# Swapping side chains on a minibinder against the endopeptidase CwlK

The surface that this binder covered on CwlK, a peptidoglycan L-alanyl-D-glutamate endopeptidase from Salinicoccus, was built mostly from loops. It offered aromatic and aliphatic side chains to pack against, exposed backbone for hydrogen bonds, and scattered charges. The 68-residue binder met it with its second and third helices, its loops and its C-terminal tail.

Target: MKHSLKRFSGIMIGLSLLFAAAFTYGNKAEASESSDSVYYGLHPDVVEKAELVKQIAANEGILIRYTDGYRSFDSQDAIFEQGRTSPGPVVTNARSGQSYHNFGLAIDFVLTDAYGNAQWSLERDANGNGVPDWEDVGNIAKSVGFTWGGDWEAFVDMPHLQLDYGMSLADLQYWHSQGYYQFAD

Starting binder: MTKEELFEVYLELVEEYGIKANNYPAVHFLQFAASLFVDGEFTEEETIQQLKLLFEGYKNDPDFTIKI

The predicted pose of the binder on its target:
Amino acid sequence: MKHSLKRFSGIMIGLSLLFAAAFTYGNKAEASESSDSVYYGLHPDVVEKAELVKQIAANEGILIRYTDGYRSFDSQDAIFEQGRTSPGPVVTNARSGQSYHNFGLAIDFVLTDAYGNAQWSLERDANGNGVPDWEDVGNIAKSVGFTWGGDWEAFVDMPHLQLDYGMSLADLQYWHSQGYYQFAD
Amino acid sequence: MTKEELFEVYLELVEEYGIKANNYPAVHFLQFAASLFVDGEFTEEETIQQLKLLFEGYKNDPDFTIKI
Repeated sequence: MKHSLKRFSGIMIGLSLLFAAAFTYGNKAEASESSDSVYYGLHPDVVEKAELVKQIAANEGILIRYTDGYRSFDSQDAIFEQGRTSPGPVVTNARSGQSYHNFGLAIDFVLTDAYGNAQWSLERDANGNGVPDWEDVGNIAKSVGFTWGGDWEAFVDMPHLQLDYGMSLADLQYWHSQGYYQFAD
Repeated sequence: MTKEELFEVYLELVEEYGIKANNYPAVHFLQFAASLFVDGEFTEEETIQQLKLLFEGYKNDPDFTIKI
């Protein structure tokens, strides 16, 4: 969006919240169930760094869960066809091999309350530090080596974390076609 | 269709569905629908229709998101 007059990611007005109490009451149930299944098919380095992000964020009073990880080539094509040749809204412009998720190199997060419910407000500031929680988590993720989709200008993707290892999607497609560098198990 | 016109439709949908302003999925739906129009995949009418379908999907499933 070259002439975006309406970039909502630039509206970062936070409200202070009593974050430590929420962390104490809800943390146990949330942590045990979500982490293993969403990690399936991800590069081991992505899994390690994703756990570190979750831990550091929690220590700073910010709760997250991971919502989407590995997406096979077949799944990506099926999702691409939604709203085009199959029913439903269009939800992607990426075909198979056109997403870092297809190579096990991306994971999506969402902010949560103490009960694990998604908190989608761009203004959420649970630890009261004057920085929206989305940006705090994005900065934590970058500090451990992720690229964060919240920094992108052409198409902002606030939940998106990826490890590209200096490779483009074209590079990954090429190596995948040659049988080398299998990033998803 | 201008970005201002699409934004007005977005504001109507936000109110219609009772979604708070600056809710990320709703903002992301607007961004995505606009990108499909700019890329030439959808006409103006199709873009508005797709934005409505995205809001309906989110209303029925709070984990409903764009899948890039």

All structures and effects on binding here are a prediction model's best guesses, and none was measured. Each step made a few swaps in the template, meaning the best design so far, and was compared with it.

## Step 1: H28Y and Q31W

The binder's H28 and Q31, in helix 2, each packed on the target's F155 and hydrogen-bonded to its V156 backbone. Replacing them with tyrosine and tryptophan was predicted to impair binding. Both new rings only grazed the target, the hydrogen bonds disappeared and the binder shifted. This spot probably suited smaller polar side chains.

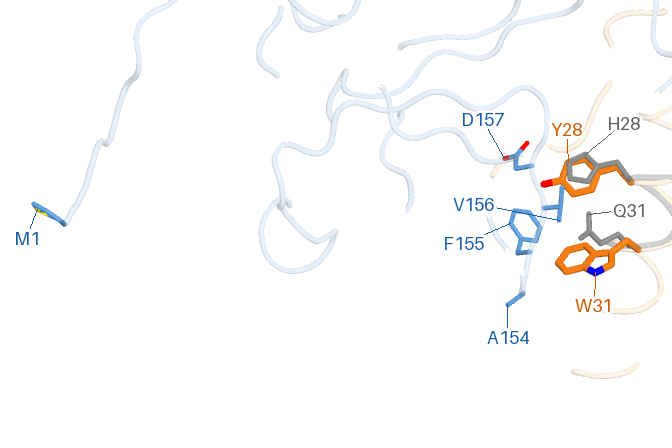
H28Y and Q31W near the target's A154, F155, V156 and D157, with old side chains gray, new ones orange and target residues blue. These views use one predicted model apiece and draw its polar contacts as dashes; the text follows the consensus of the predictions, so the two can differ.

## Step 2: I66F and I68N

In the binder's tail, I66 rested on the target's V91, while the terminal I68 brushed residues including T92, N93 and F155. With phenylalanine and asparagine there, predicted affinity fell. F66 still lay on V91, and the backbone of N68 hydrogen-bonded to the target's R71 and S99, so the contacts did not explain the loss.

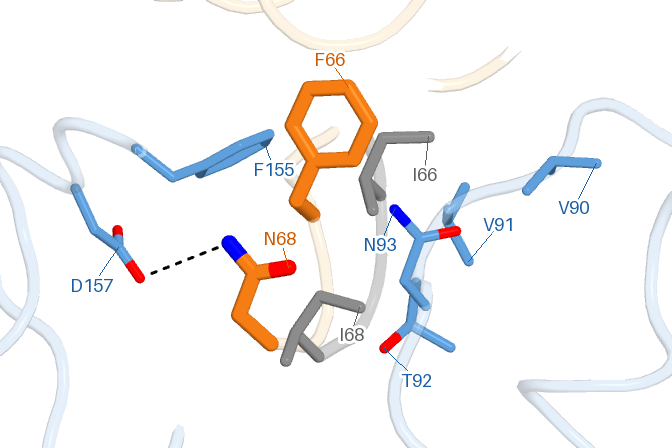
I66F and I68N beside the target's V91, T92, N93 and F155.

## Step 3: N22D and S35R

The binder's loop residue N22 paired backbones with the target's L122 and hydrogen-bonded to E123; S35, in helix 2, hardly reached the target's F155. The variant with aspartate and arginine was predicted to bind more tightly and became the template. D22 kept the pairing and hydrogen-bonded to the target's S121 and E123 backbone, despite E123's like charge. The longer R35 packed on F155. Either swap could have supplied the gain.

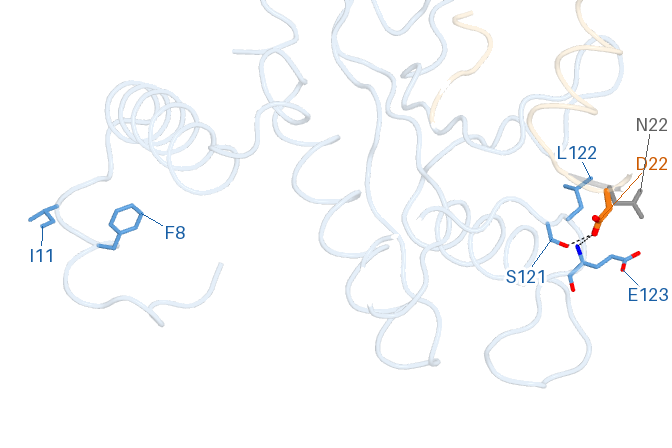
N22D beside the target's S121, L122 and E123.

## Step 4: L36A and I68S

L36, in the binder's helix 2, now skimmed the target's R84 and V90, while I68 packed on F155 and bonded through its backbone to R71 and S99. Alanine and serine left predicted affinity about the same, and the template stayed. S68 added hydrogen bonds to the target's D157 and H160, perhaps offset by losses such as the salt bridge from binder E41 to target R84.

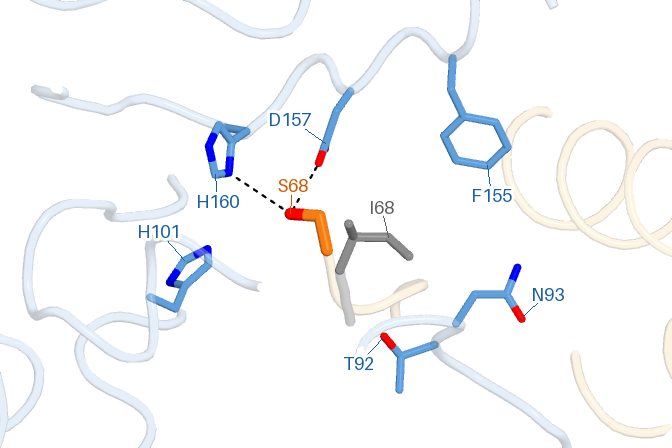
I68S among the target's T92, H101, F155, D157 and H160.

## Step 5: Q50N and I68N

Q50, in the binder's helix 3, packed on the target's V90 and hydrogen-bonded to its backbone; I68 still lay on F155. Asparagine at both positions was predicted to improve binding, and both were carried forward. N50 kept glutamine's contacts. N68 hydrogen-bonded to the target's T92 and N93 backbone, and the binder's K67 gained backbone bonds to R71 and Q76. A better-anchored tail may have helped, although I68N had also been in the weaker variant of step 2, in different company.

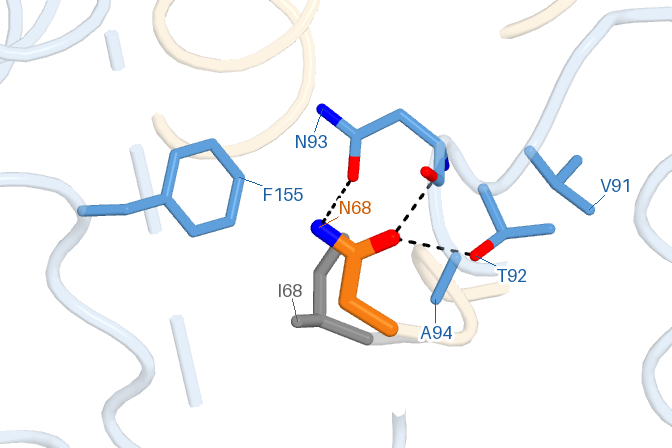
I68N near the target's T92, N93 and F155, with the old binder laid onto the new pose.

## Step 6: K3R and T65I

The binder's K3, in helix 1, had no stable contact, and T65, in the tail, packed on the target's W120. Arginine and isoleucine made little difference to predicted binding and were not kept. R3 stayed off the interface and I65 still lay on W120, suggesting that threonine's hydroxyl was dispensable.

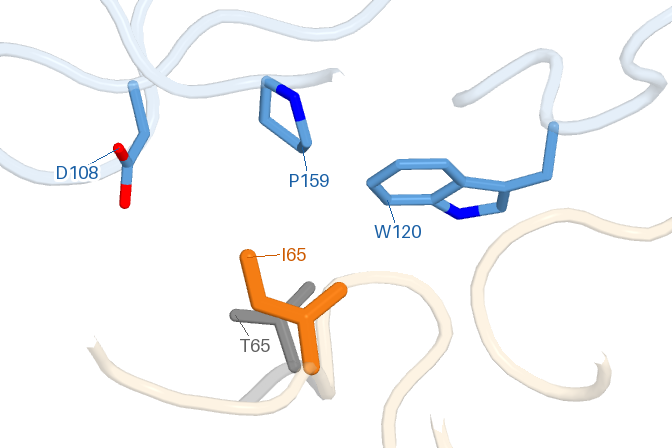
T65I beside the target's W120 and P159.

## Step 7: Q31N and L36S

The binder's Q31 lay on the target's F155 and bonded to the V156 backbone, while L36 packed on V90. With asparagine and serine, predicted affinity held roughly level, so the template stood. The shorter N31 lost the V156 bond, but S36 found one with the target's N93, possibly an even trade.

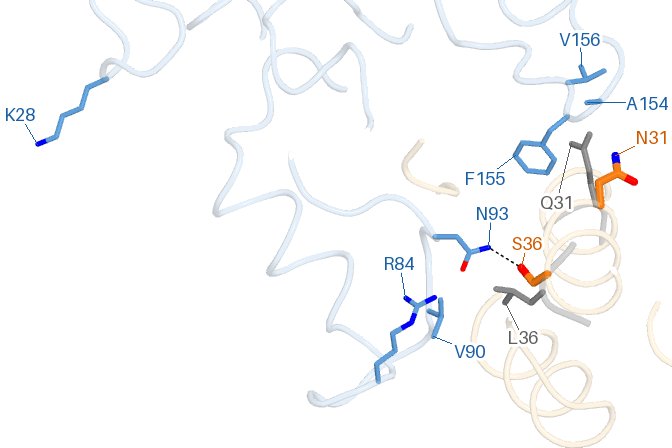
Q31N and L36S near the target's V90, N93, F155 and V156.

## Step 8: D39S, K67L and N68D

The binder's D39, in helix 2, made no lasting contact. K67 formed a salt bridge with the target's D68, packed on I79 and V91 and made backbone hydrogen bonds, while the binder's N68 bonded to T92, N93 and S99. Serine, leucine and aspartate together were predicted to impair binding severely. The binder moved, and L67 kept only the packing. Its new D68 bonded to the target's H101 and H160 but sat near the acidic D108 and D157, making repulsion a plausible contributor.

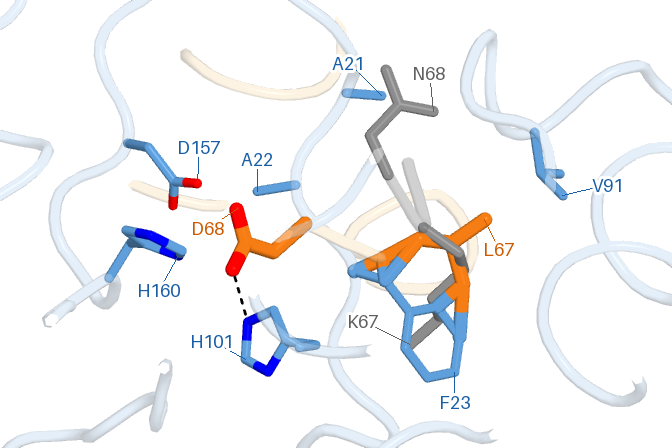
K67L and N68D near the target's V91, H101, D157 and H160, with the old binder laid onto the new pose.

## Step 9: Y10H, V27I and D63E

Y10, in the binder's helix 1, had no regular contact; V27, in helix 2, grazed the target's L122; and the loop residue D63 formed a salt bridge with the target's R65. Predicted affinity rose with histidine, isoleucine and glutamate, and this became the template. The contacts were essentially unchanged, E63 keeping the bridge, and offered no explanation.

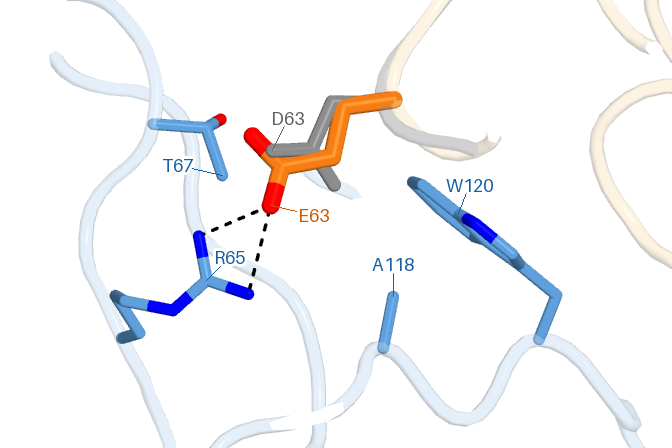
D63E near the target's R65, T67 and W120.

## Step 10: D22T, F32I and N68D

The binder's D22 held the target's S121 to E123 loop, F32 in helix 2 packed across V90 to N93 and F155, and N68 bonded to T92, N93 and S99. With threonine, isoleucine and aspartate, the design was predicted to bind far more weakly. No reliable pose emerged, so the damage could not be located, though N68D had now appeared in another large loss.

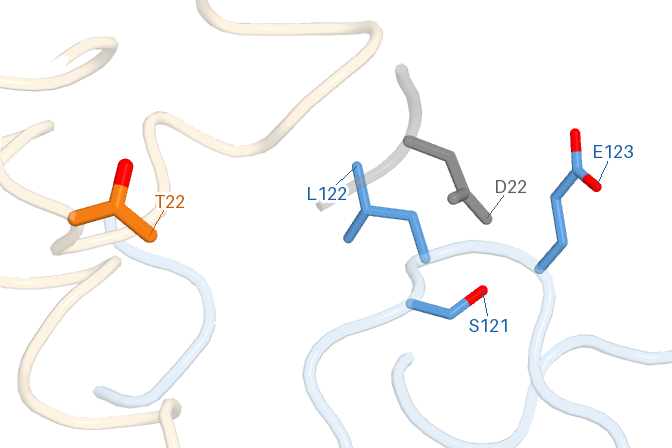
D22T by the target's S121, L122 and E123, with the variant laid onto the earlier design's pose.

## Step 11: Y24F and P25M

In helix 2, the binder's Y24 packed on the target's W120, L122, M158 and P159, paired backbones with W120 and bonded to the V156 and M158 backbone. Its neighbour P25 lay on W120. Phenylalanine and methionine left predicted binding essentially unchanged and were not adopted. F24 lost the V156 and M158 bonds but kept the pairing and packing, and M25 stayed on W120. The ring apparently mattered more than its hydroxyl.

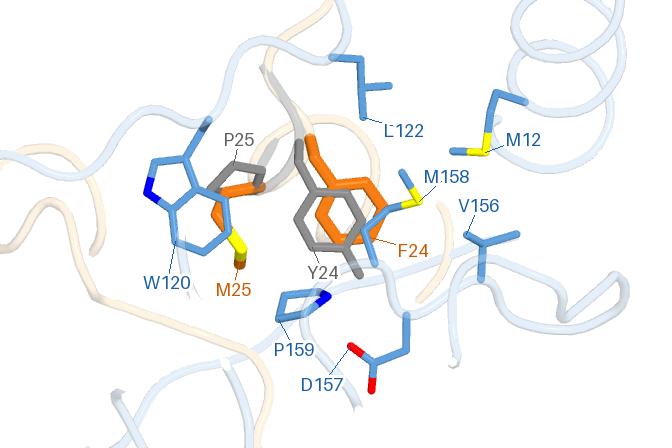
Y24F and P25M among the target's W120, L122, M158 and P159, with the old binder laid onto the new pose.

## Step 12: D22R, R35V and N68S

The binder's D22 gripped the target's S121 to E123 loop, R35 lay on F155, and N68 bonded to T92, N93 and S99. On changing them to arginine, valine and serine, predicted affinity fell steeply. The binder slid, R22 merely brushed the target's Q182, and V35 and S68 made no consistent contact. Losing these separate footholds together was the likely cause.

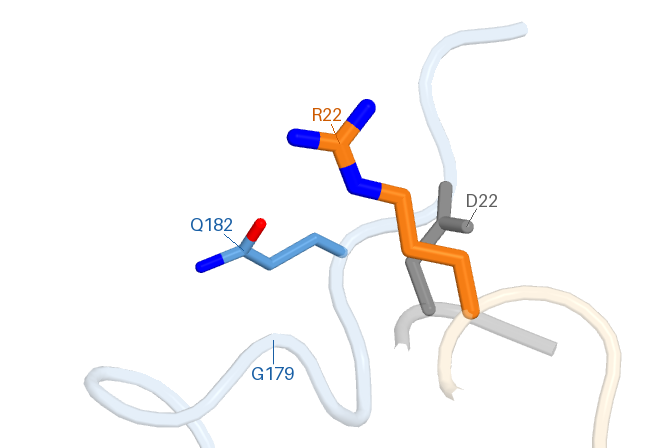
D22R near the target's G179 and Q182, with the old binder laid onto the new pose.

## Step 13: D22V, I66F and K67L

Here the swaps replaced the binder's D22, bonded to the target's S121 loop, I66, resting on V91, and K67, bridged to the target's D68 and paired with V91. The combination was predicted to impair binding greatly. V22 kept only its backbone pairing and some packing, F66 moved to the target's W120, and L67 touched only I79 in a shifted pose. The tail had apparently slipped off V91, though no single swap could be blamed.

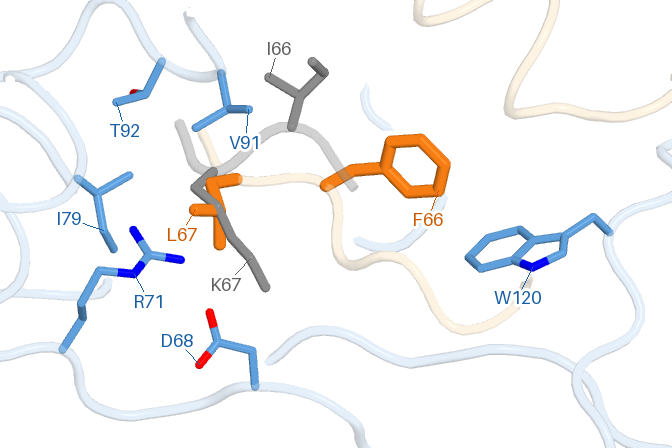
I66F and K67L near the target's D68, I79, V91 and W120.

## Step 14: F32W and K67E

The binder's F32 covered the target's V90 to N93 and F155, and K67 was bridged to the target's D68. Tryptophan and glutamate gave a design predicted to bind more weakly. W32 kept the packing and added a bond to the V90 backbone. E67 bridged to the target's R71 but brought like charge close to D68, and the binder's I66 left V91. Either repulsion or the larger ring might have been responsible.

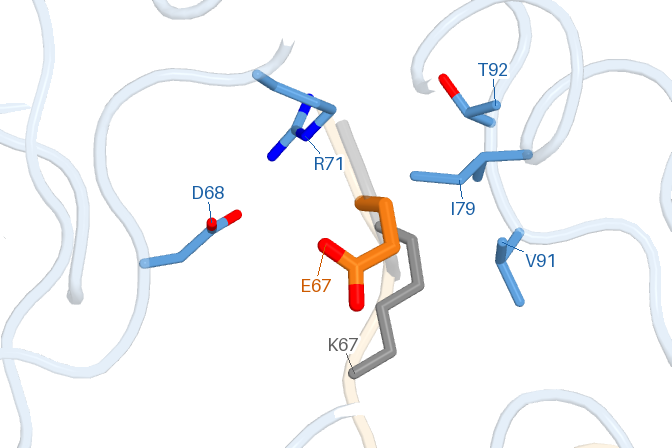
K67E among the target's D68, R71, I79 and V91.

## Step 15: D22N and Y24A

The binder's D22, bonded to the target's S121 loop, reverted to asparagine, and Y24, packed among W120, L122, M158 and P159, became alanine. Predicted affinity dropped. N22 lost the S121 bond; A24 kept its backbone pairing but no longer reached L122 or P159. The binder's H28 also left the target's F155. Removing the ring probably left this hydrophobic patch underfilled, although the reversion may have contributed.

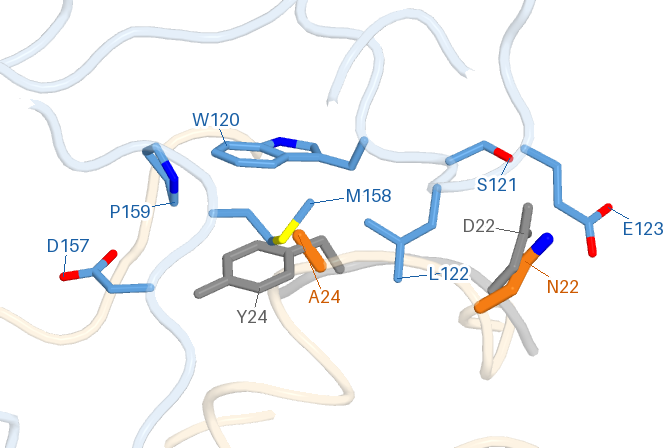
D22N and Y24A by the target's W120, S121, L122, M158 and P159.

## Step 16: D22E and Y24R

The binder's D22 and Y24 paired backbones with the target's L122 and W120, respectively. With glutamate and arginine in their places, the design was predicted to bind much more weakly. Both pairings vanished, and E22 paired with the target's S121 instead. R24 lay against W120, L122, W134 and M158, probably poor surroundings for a charge, and the backbone seemed to have slipped out of register.

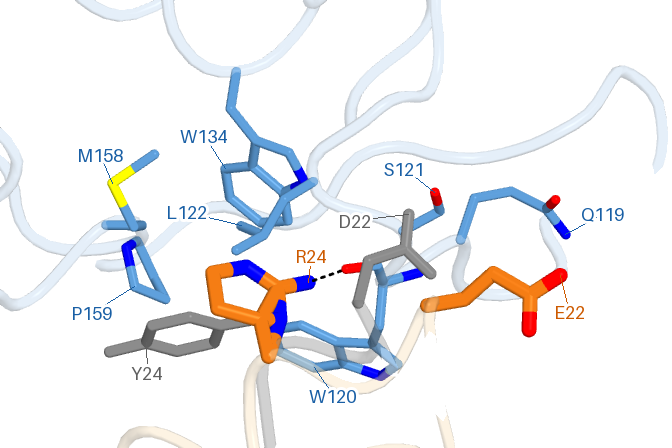
D22E and Y24R near the target's W120, S121, L122, W134 and M158.

## Step 17: T65S and K67L

The binder's T65 packed on the target's W120, while K67 combined its bridge to the target's D68 with packing and backbone bonds. Serine and leucine had no appreciable effect on predicted affinity, and the template remained. S65 left W120, and L67 lost the bridge but kept the backbone bonds and the packing on I79 and V91. The bridge therefore seemed dispensable, and K67L alone was unlikely to explain steps 8 and 13.

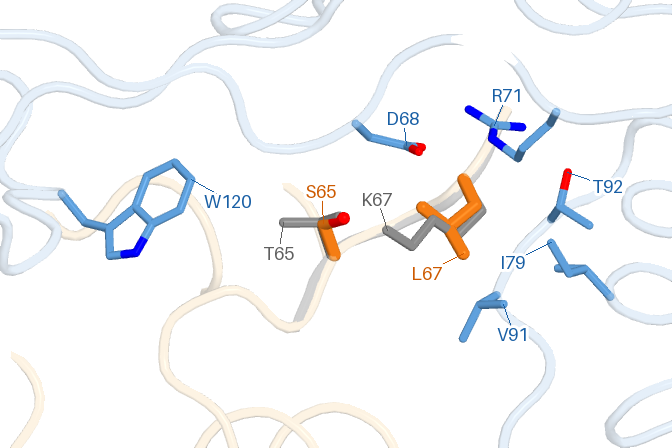
T65S and K67L near the target's D68, I79, V91 and W120.

## What this target wants from a binder

The best design came from step 9 and carried Y10H, N22D, V27I, S35R, Q50N, D63E and I68N. It was predicted to bind far more tightly than the start, with a confidently modelled interface.

Final binder: MTKEELFEVHLELVEEYGIKADNYPAIHFLQFAARLFVDGEFTEEETIQNLKLLFEGYKNDPEFTIKN

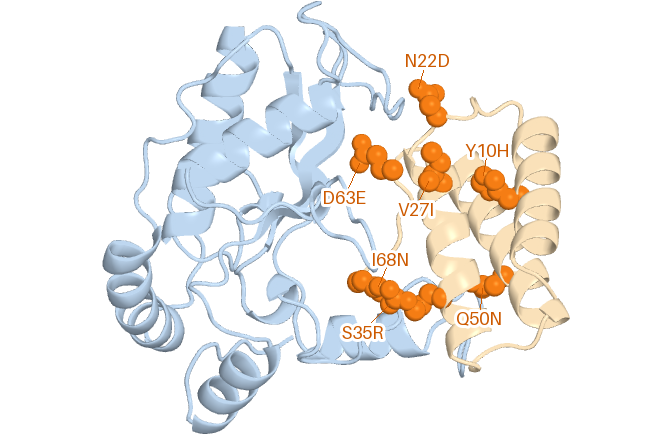
The final complex, with the target pale blue, the binder pale orange and side chains that differ from the start as orange spheres.

Since swaps always came in groups, these preferences are inferences. The predictions favor an aromatic ring, tyrosine or phenylalanine, at binder position 24, against the target's W120, L122, M158 and P159. They favor aspartate at 22, with backbone pairing preserved at both positions; every variant replacing D22 lost predicted affinity.

Around the target's F155 and V156, they favor modest polar side chains at binder positions 28 and 31, phenylalanine at 32 and arginine at 35. The target's P89 and V90 were covered by the binder's hydrophobic F42, L53, L54 and F64, all untested, alongside an amide at 50.

In the tail, the predictions favor a backbone held along the target's V91 and T92, with isoleucine at 66, lysine or leucine at 67 and asparagine at 68; position 65 was tolerant. They argue against large rings at 28 and 31 together, phenylalanine at 66, alanine or arginine at 24, and negative charge at 67 or 68, near the target's aspartates.